# Tuning a minibinder against an anti-anti-sigma factor

The target is an anti-anti-sigma factor from Asanoa ferruginea.

Target sequence: MAYAAGGNGRISISGDLGASSHLSIAVHRGPSTARVVAIGEVDTNSAEQLGAAVSGVLGGPPTALTIDVAGVTFLDTAGIFVLVRAHIFATDQGSTATVVNCQPPVRRVLEIAGIFLLLTDQ

Starting binder: SEEEEEMIEALKKALQGFLIAYFKKGKNLSKKAQKLFVEIMVLLFDRKYGADKDDIKEALEEFLKENGLEEDDDESVKKLRKAMDKFLN

Structure prediction before any mutation:
Amino acid sequence: MAYAAGGNGRISISGDLGASSHLSIAVHRGPSTARVVAIGEVDTNSAEQLGAAVSGVLGGPPTALTIDVAGVTFLDTAGIFVLVRAHIFATDQGSTATVVNCQPPVRRVLEIAGIFLLLTDQ
Amino acid sequence: SEEEEEMIEALKKALQGFLIAYFKKGKNLSKKAQKLFVEIMVLLFDRKYGADKDDIKEALEEFLKENGLEEDDDESVKKLRKAMDKFLN
């Protein structure tokens, strides 16, 4: 079946040009656990995406949330504070939110900001 | 100096304690205050490499001002001010 431009089944997307989010997120949920996997850069433009995924997990029953940052290559102040808010909010709600798999650049940023041990439950 | 390093560690802990208390109250830092917090921590880390103490003082004072904390009687804010005074004076 041949379609003219703009025909059936075509989606018009302004983001077709590879204007990409620098962050991909996968959410895996179990009965009392969840894992949020972040890949890419967490910055002013993407931190809300991560925050929304975490809020979606923590808005339900008490959950042991793991935030897996093995694929995170960059973390700015917006990213730092999304993680801090997630940890504190989870704890206040009877859940947990633990950051795991920090690569050396991300670990260094969190250590310099004084929150690495807080976020990693150490 | 080892005494200064101890005061820096106390100030870092007071900043962390303030954040925990502040967010537990359901409050949020403005984006400017978030940047100031990280700047303060970087300057404190760099203190032994010559970071100017006056720059740390200015960032700390602006952090308190940005969050409306200059007259706040909260215990975590009082602890933070005390640690600031020890380090800066």
């Amino acid at each position: 079946m041949a379609y003219a431009a703009g025909g059936n089944g075509r989606i018009s997307i302004s983001g077709d040009l590879g204007a990409s989010s620098h962050l991909s997120i996968a959410v895996h949920r179990g009965p009392s656990t969840a894992r949020v996997v972040a890949i890419g850069e967490v910055d002013t433009n993407s931190a809300e995406q991560l925050g929304a995924a975490v809020s979606g997990v923590l808005g339900g029953p008490p959950t042991a949330l793991t935030i897996d940052v093995a694929g995170v290559t960059f973390l700015d102040t917006a990213g730092i504070f999304v993680l801090v808010r997630a940890h504190i909010f989870a704890t206040d709600q009877g859940s947990t939110a633990t950051v795991v798999n920090c690569q050396p650049p991300v670990r260094r940023v969190l250590e310099i900001a004084g929150i690495f041990l807080l976020l990693t439950d150490q | 100096s080892e005494e200064e390093e101890e005061m820096i560690e106390a100030l870092k802990k007071a900043l962390q304690g303030f954040l925990i208390a502040y967010f537990k109250k359901g409050k949020n830092l403005s984006k400017k205050a978030q940047k100031l917090f990280v700047e303060i921590m970087v300057l404190l880390f760099d203190r032994k490499y010559g970071a100017d103490k006056d720059d740390i003082k200015e960032a700390l004072e602006e952090f308190l001002k940005e969050n409306g904390l200059e007259e706040d009687d909260d215990e975590s804010v009082k602890k933070l001010r005390k640690a600031m005074d020890k380090f800066l004076n």

Every structure and binding effect here is a prediction from modelled interfaces, and none is measured.

## Step 1: I20M and Q34S

In the binder's first helix, I20 grazes the target's I88 and L118. In its second, Q34 rests against target F81.

Set against the starting design, I20M with Q34S loses on predicted binding, so both are dropped. The variant has no reliable placement on the target. Serine may be too short to cover F81, but either change could be responsible.

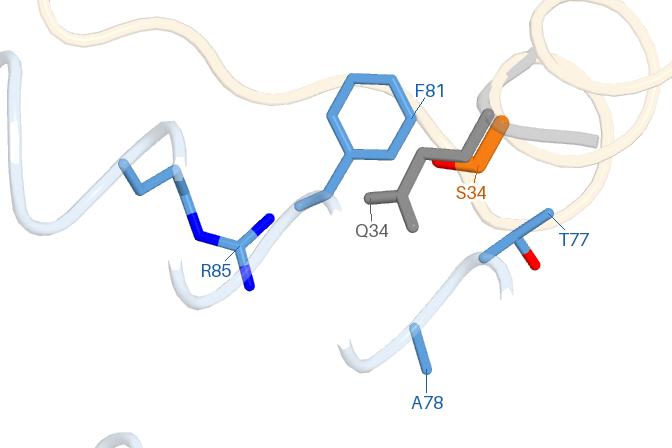
Q34S overlaid on the earlier design's pose near target T77, A78, F81 and R85, with the old side chain gray, the new one orange and target residues blue. In every panel, a dashed line is a polar contact in that particular model; some don't hold up in repeat predictions, and the text doesn't count them.

## Step 2: N28E

N28, in the loop between those helices, only brushes target R85.

Predicted affinity after N28E is about the same, and the starting design remains the current lead. The glutamate lies against R85 and forms a salt bridge with it. Exposed charge pairs compete with water, which may be why this one adds so little.

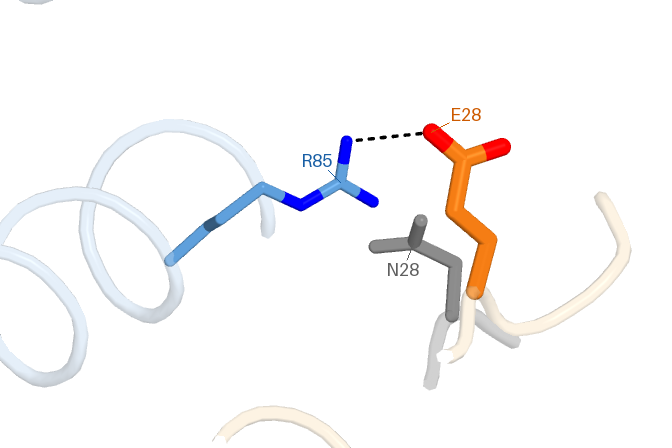
N28E beside target R85.

## Step 3: F23M

F23, on the binder's first helix, sits against the target's F81, V84, R85 and I88.

With F23M, the design becomes a tighter binder in the model and takes over as the current lead. Methionine keeps V84, R85 and I88, though it lets go of F81 here. Its flexible chain may fit this largely greasy patch more comfortably than a rigid ring.

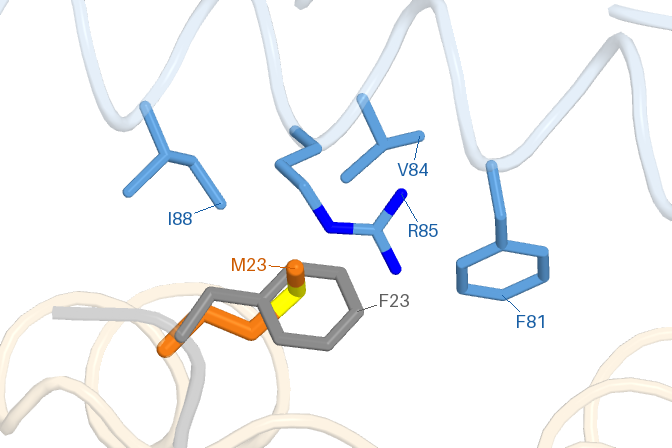
F23M among target F81, V84, R85 and I88.

## Step 4: K12R and N28E

The binder's K12, in the first helix, has no consistent partner. In the current lead, loop residue N28 hydrogen-bonds to target R85.

Together, K12R and N28E boost predicted affinity, and both stay. R12 hydrogen-bonds to the backbone of target I112, and E28 forms a salt bridge with R85. Arginine's broad, donor-rich tip suits backbone carbonyls. The earlier tie for N28E hints that R12 matters more, but K12R is never tried alone.

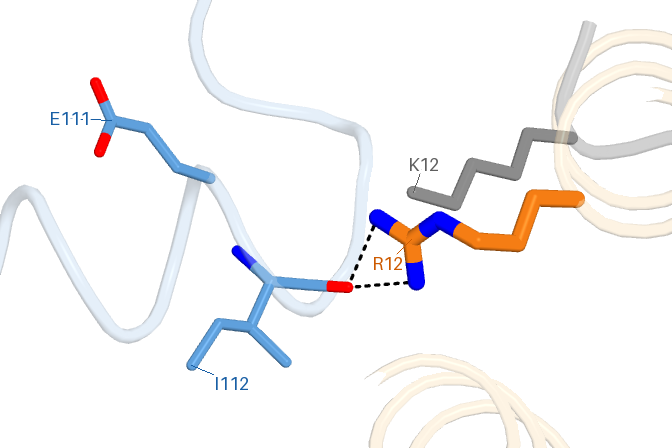
K12R near target E111 and I112.

## Step 5: L19F

L19, in the binder's first helix, leans on target F81.

If the binder takes on L19F, its engagement with the target will likely be severely impaired, so leucine stays. The model no longer settles on a binding position. Both side chains are hydrophobic, which points to shape: the larger ring probably lacks room beside F81.

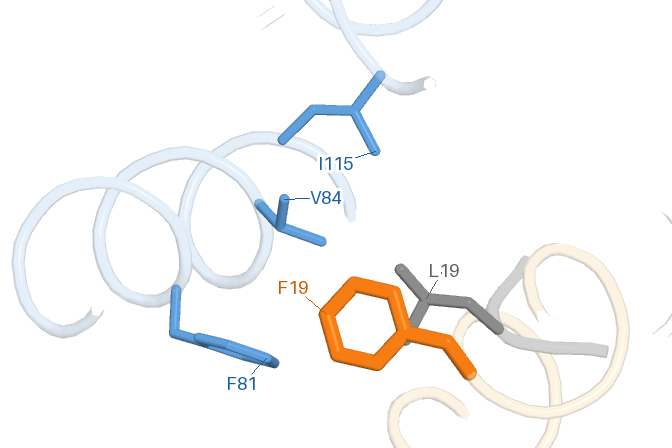
L19F with target F81, V84 and I115.

## Step 6: Q34M and F37Y

Q34 and F37, on the binder's second helix, both touch target F81.

Q34M with F37Y comes out far worse than the current lead in predicted binding and is discarded. No trustworthy complex emerges. Altering two neighbors of F81 may disturb the fit around its ring, though this step cannot apportion the blame.

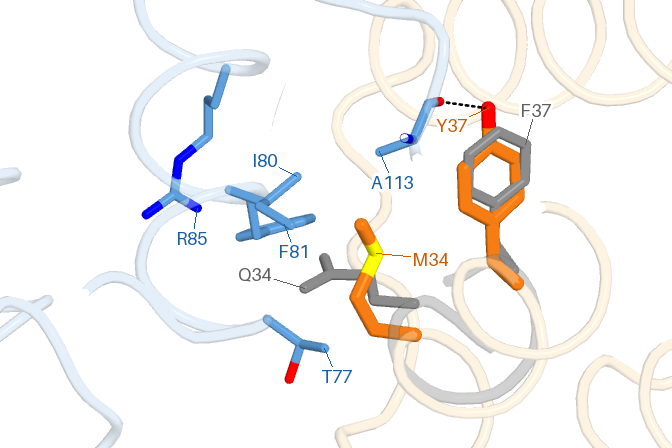
Q34M and F37Y with target T77, I80, F81, R85 and A113.

## Step 7: K24S

K24, on the binder's first helix, makes glancing contact with target I88.

Between K24S and the current lead, the predicted advantage goes to the variant, which is carried forward. Serine only skims target I88 and D92, so the contacts do not explain the gain.

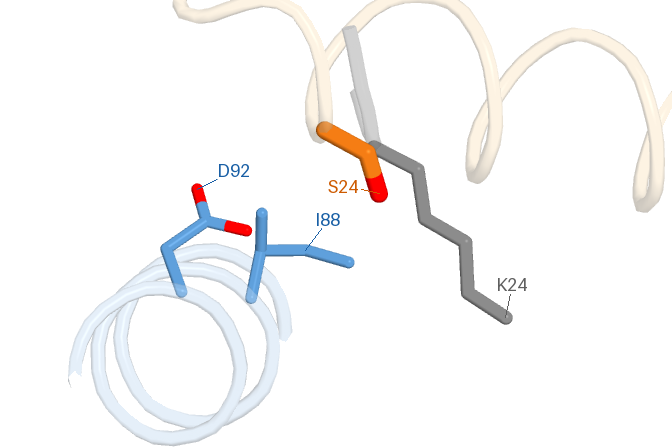
K24S near target I88 and D92.

## Step 8: Q16V

Q16, in the binder's first helix, hydrogen-bonds to the backbone of G114 in a target loop.

Computed affinity improves after Q16V, making this the current lead. Valine gives up the hydrogen bond and nestles against G114. Glycine has no side chain to get in the way, so a compact nonpolar group may cover this spot better than a long polar one.

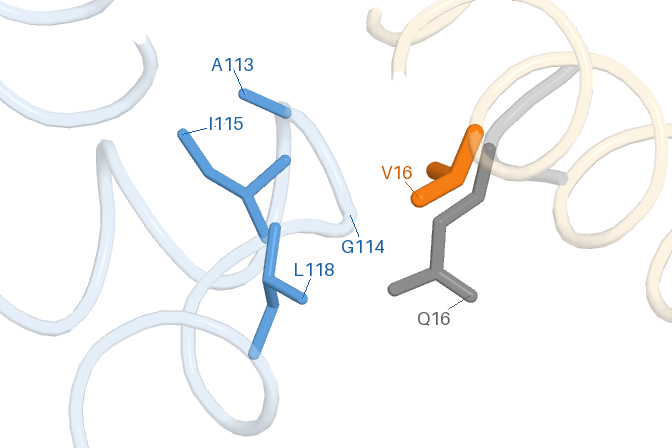
Q16V beside target A113, G114, I115 and L118.

## Step 9: Q34N and F45W

On the binder's second helix, Q34 meets target F81, while F45 lies across target R108 and I112.

Once Q34N and F45W are introduced, the design is predicted to be a much weaker binder, and neither is kept. Its placement becomes uncertain. Asparagine could fall short of F81, or tryptophan could crowd the other end of the site.

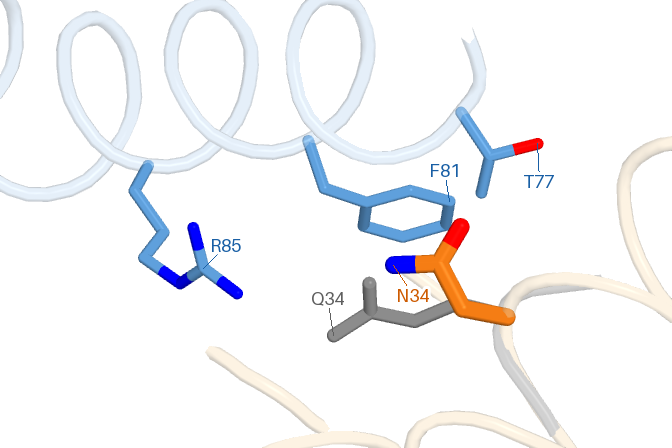
Q34N overlaid on the earlier design's pose, with target T77, F81 and R85.

## Step 10: E28R and L29E

In the binder's loop, E28 holds its salt bridge to target R85, and L29 touches target F81.

E28R with L29E badly compromises predicted affinity, and the current lead stands. The model finds no convincing arrangement. Both changes are plausible causes: one faces R85 with a like charge, and the other puts a carboxylate beside a nonpolar ring.

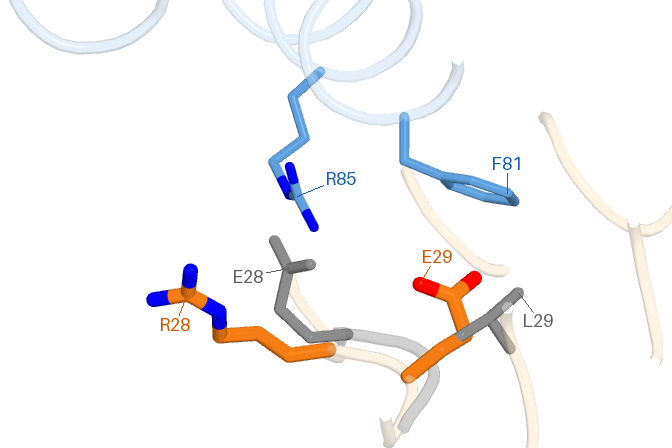
E28R and L29E overlaid on the earlier design's pose, near target F81 and R85.

## Step 11: V42L

V42, on the binder's second helix, rests on target I112.

With V42L, engagement will likely be preserved at about the same level, and the change is not adopted. Leucine touches the same I112, so its extra bulk apparently finds nothing useful to cover.

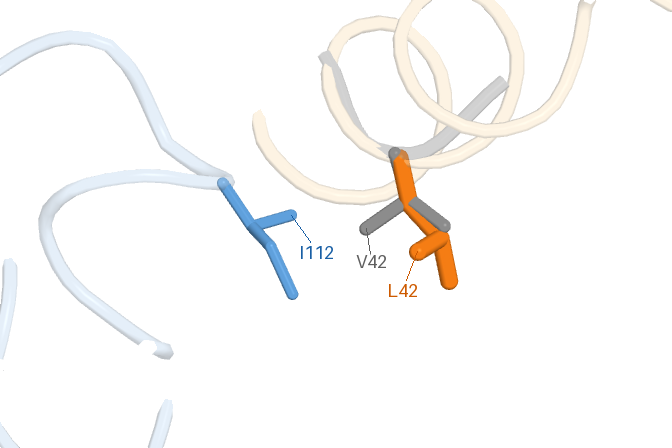
V42L beside target I112.

## Step 12: V16H and Q34L

The binder's V16 sits against target G114, and its Q34 against target F81.

V16H with Q34L is computed to bind far worse than the current lead, so both are rejected. There is no dependable complex to inspect. Histidine may be too bulky against G114, but every variant altering Q34 has also lost ground, leaving both changes suspect.

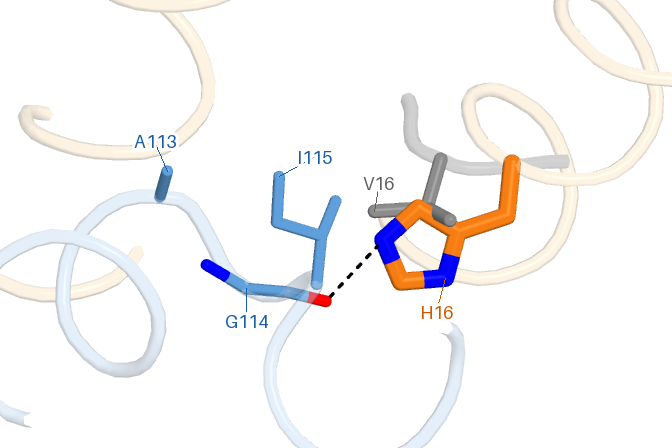
V16H near target A113, G114 and I115.

## Step 13: F37Y and V42A

Along the binder's second helix, F37 contacts target F81 and V42 contacts target I112.

Against the current lead, F37Y with V42A has the advantage in predicted binding, and both are carried forward. Y37 keeps F81, reaches target A113 and hydrogen-bonds to its backbone, while A42 hardly meets I112.

The new hydroxyl is an appealing explanation, though neither change is isolated. Since tyrosine can be accommodated here, Q34M looks the likelier problem in step 6.

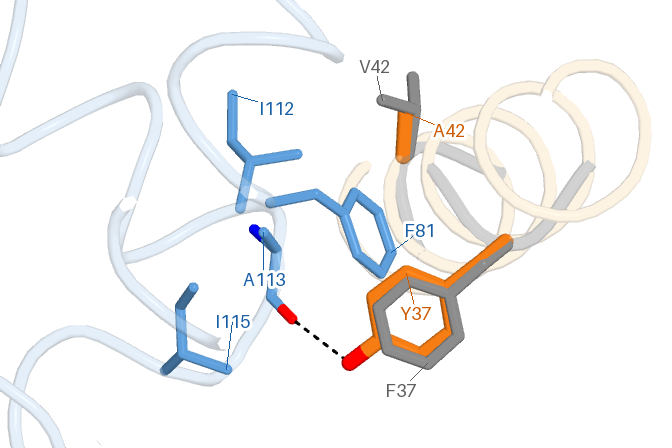
F37Y and V42A with target F81, I112, A113 and I115.

## Step 14: M41Q and F45V

Also on the binder's second helix, M41 lies against target A113, and F45 covers target R108 and I112.

Predicted affinity is essentially unchanged after M41Q and F45V, so the current lead stays. Q41 still touches A113 and adds a hydrogen bond to its backbone, while V45 retains only a faint contact with I112. A gain may offset a loss, or neither change may matter much.

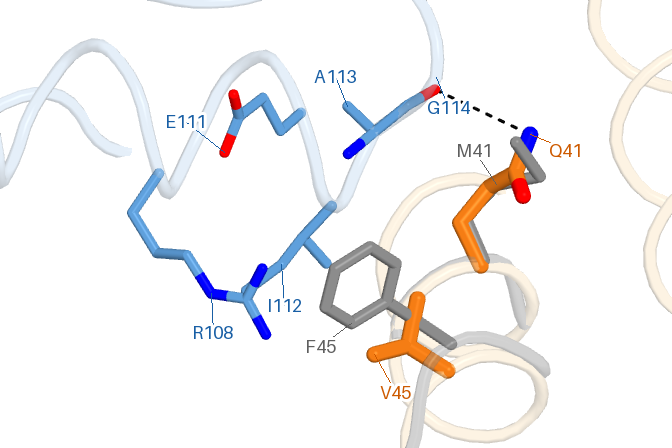
M41Q and F45V with target R108, E111, I112, A113 and G114.

## Step 15: D46E

D46, in the binder loop after the second helix, has no lasting contact with the target.

With D46E, the modelled binder is neither clearly tighter nor weaker, and the change is left out. Glutamate finds no steady partner either, which probably explains the tie. The binder's F45 loses its contact with target R108 at no evident cost.

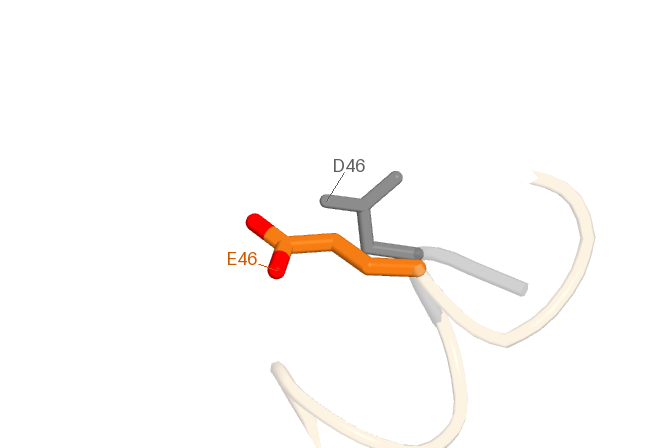
D46E, with no target residue close enough to draw.

## Step 16: L29P

The binder's loop residue L29 lies against target F81.

L29P largely spares predicted affinity but does not displace the current lead. Proline only grazes F81, suggesting that close contact here is optional. The loss in step 10 therefore probably involves charge more than the missing leucine.

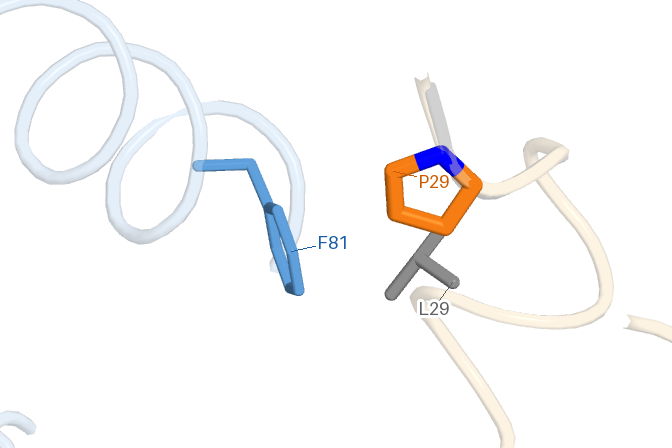
L29P beside target F81.

## The final design

The best design comes from step 13 and carries K12R, Q16V, F23M, K24S, N28E, F37Y and V42A. It is predicted to bind far better than the start, with a confidently modelled interface.

Final binder: SEEEEEMIEALRKALVGFLIAYMSKGKELSKKAQKLYVEIMALLFDRKYGADKDDIKEALEEFLKENGLEEDDDESVKKLRKAMDKFLN

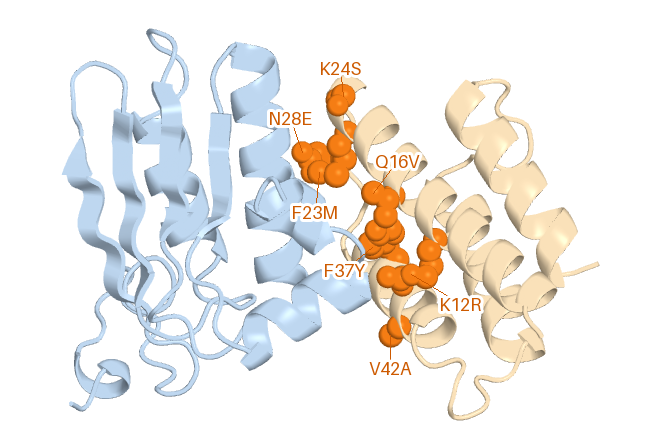
The whole final complex, with the target pale blue, the binder pale orange and side chains that differ from the start as orange spheres.

## What this target wants

The predictions favor a close, mostly hydrophobic fit around target F81, which the binder's L19, M23, L29, Q34 and Y37 surround in the final model. Leucine suits position 19, and flexible methionine suits 23, where it also covers target V84, R85 and I88. Binder I20 extends this surface to target I88 and L118, and V38 to T77 and I80. Glutamine is the safest choice at 34, although it is only ever replaced alongside another change.

Around target residues 111 to 114, the models favor using the backbone: compact valine at binder position 16 against G114, arginine at 12 bonding to E111 and I112, and tyrosine at 37 bonding to A113. The latter two each arrive with a companion change, so their individual worth is less certain.

Near target R85, binder position 28 accepts glutamate or asparagine, and serine is preferred to lysine at 24 for unclear reasons. Binder positions 41, 42, 45 and 46 tolerate some variation, and 29 accepts proline.

The clearest thing to avoid is phenylalanine at binder position 19. On evidence from paired changes, the predictions also caution against replacing Q34, putting histidine at 16 or tryptophan at 45, and combining a positive charge facing R85 with a negative one beside F81.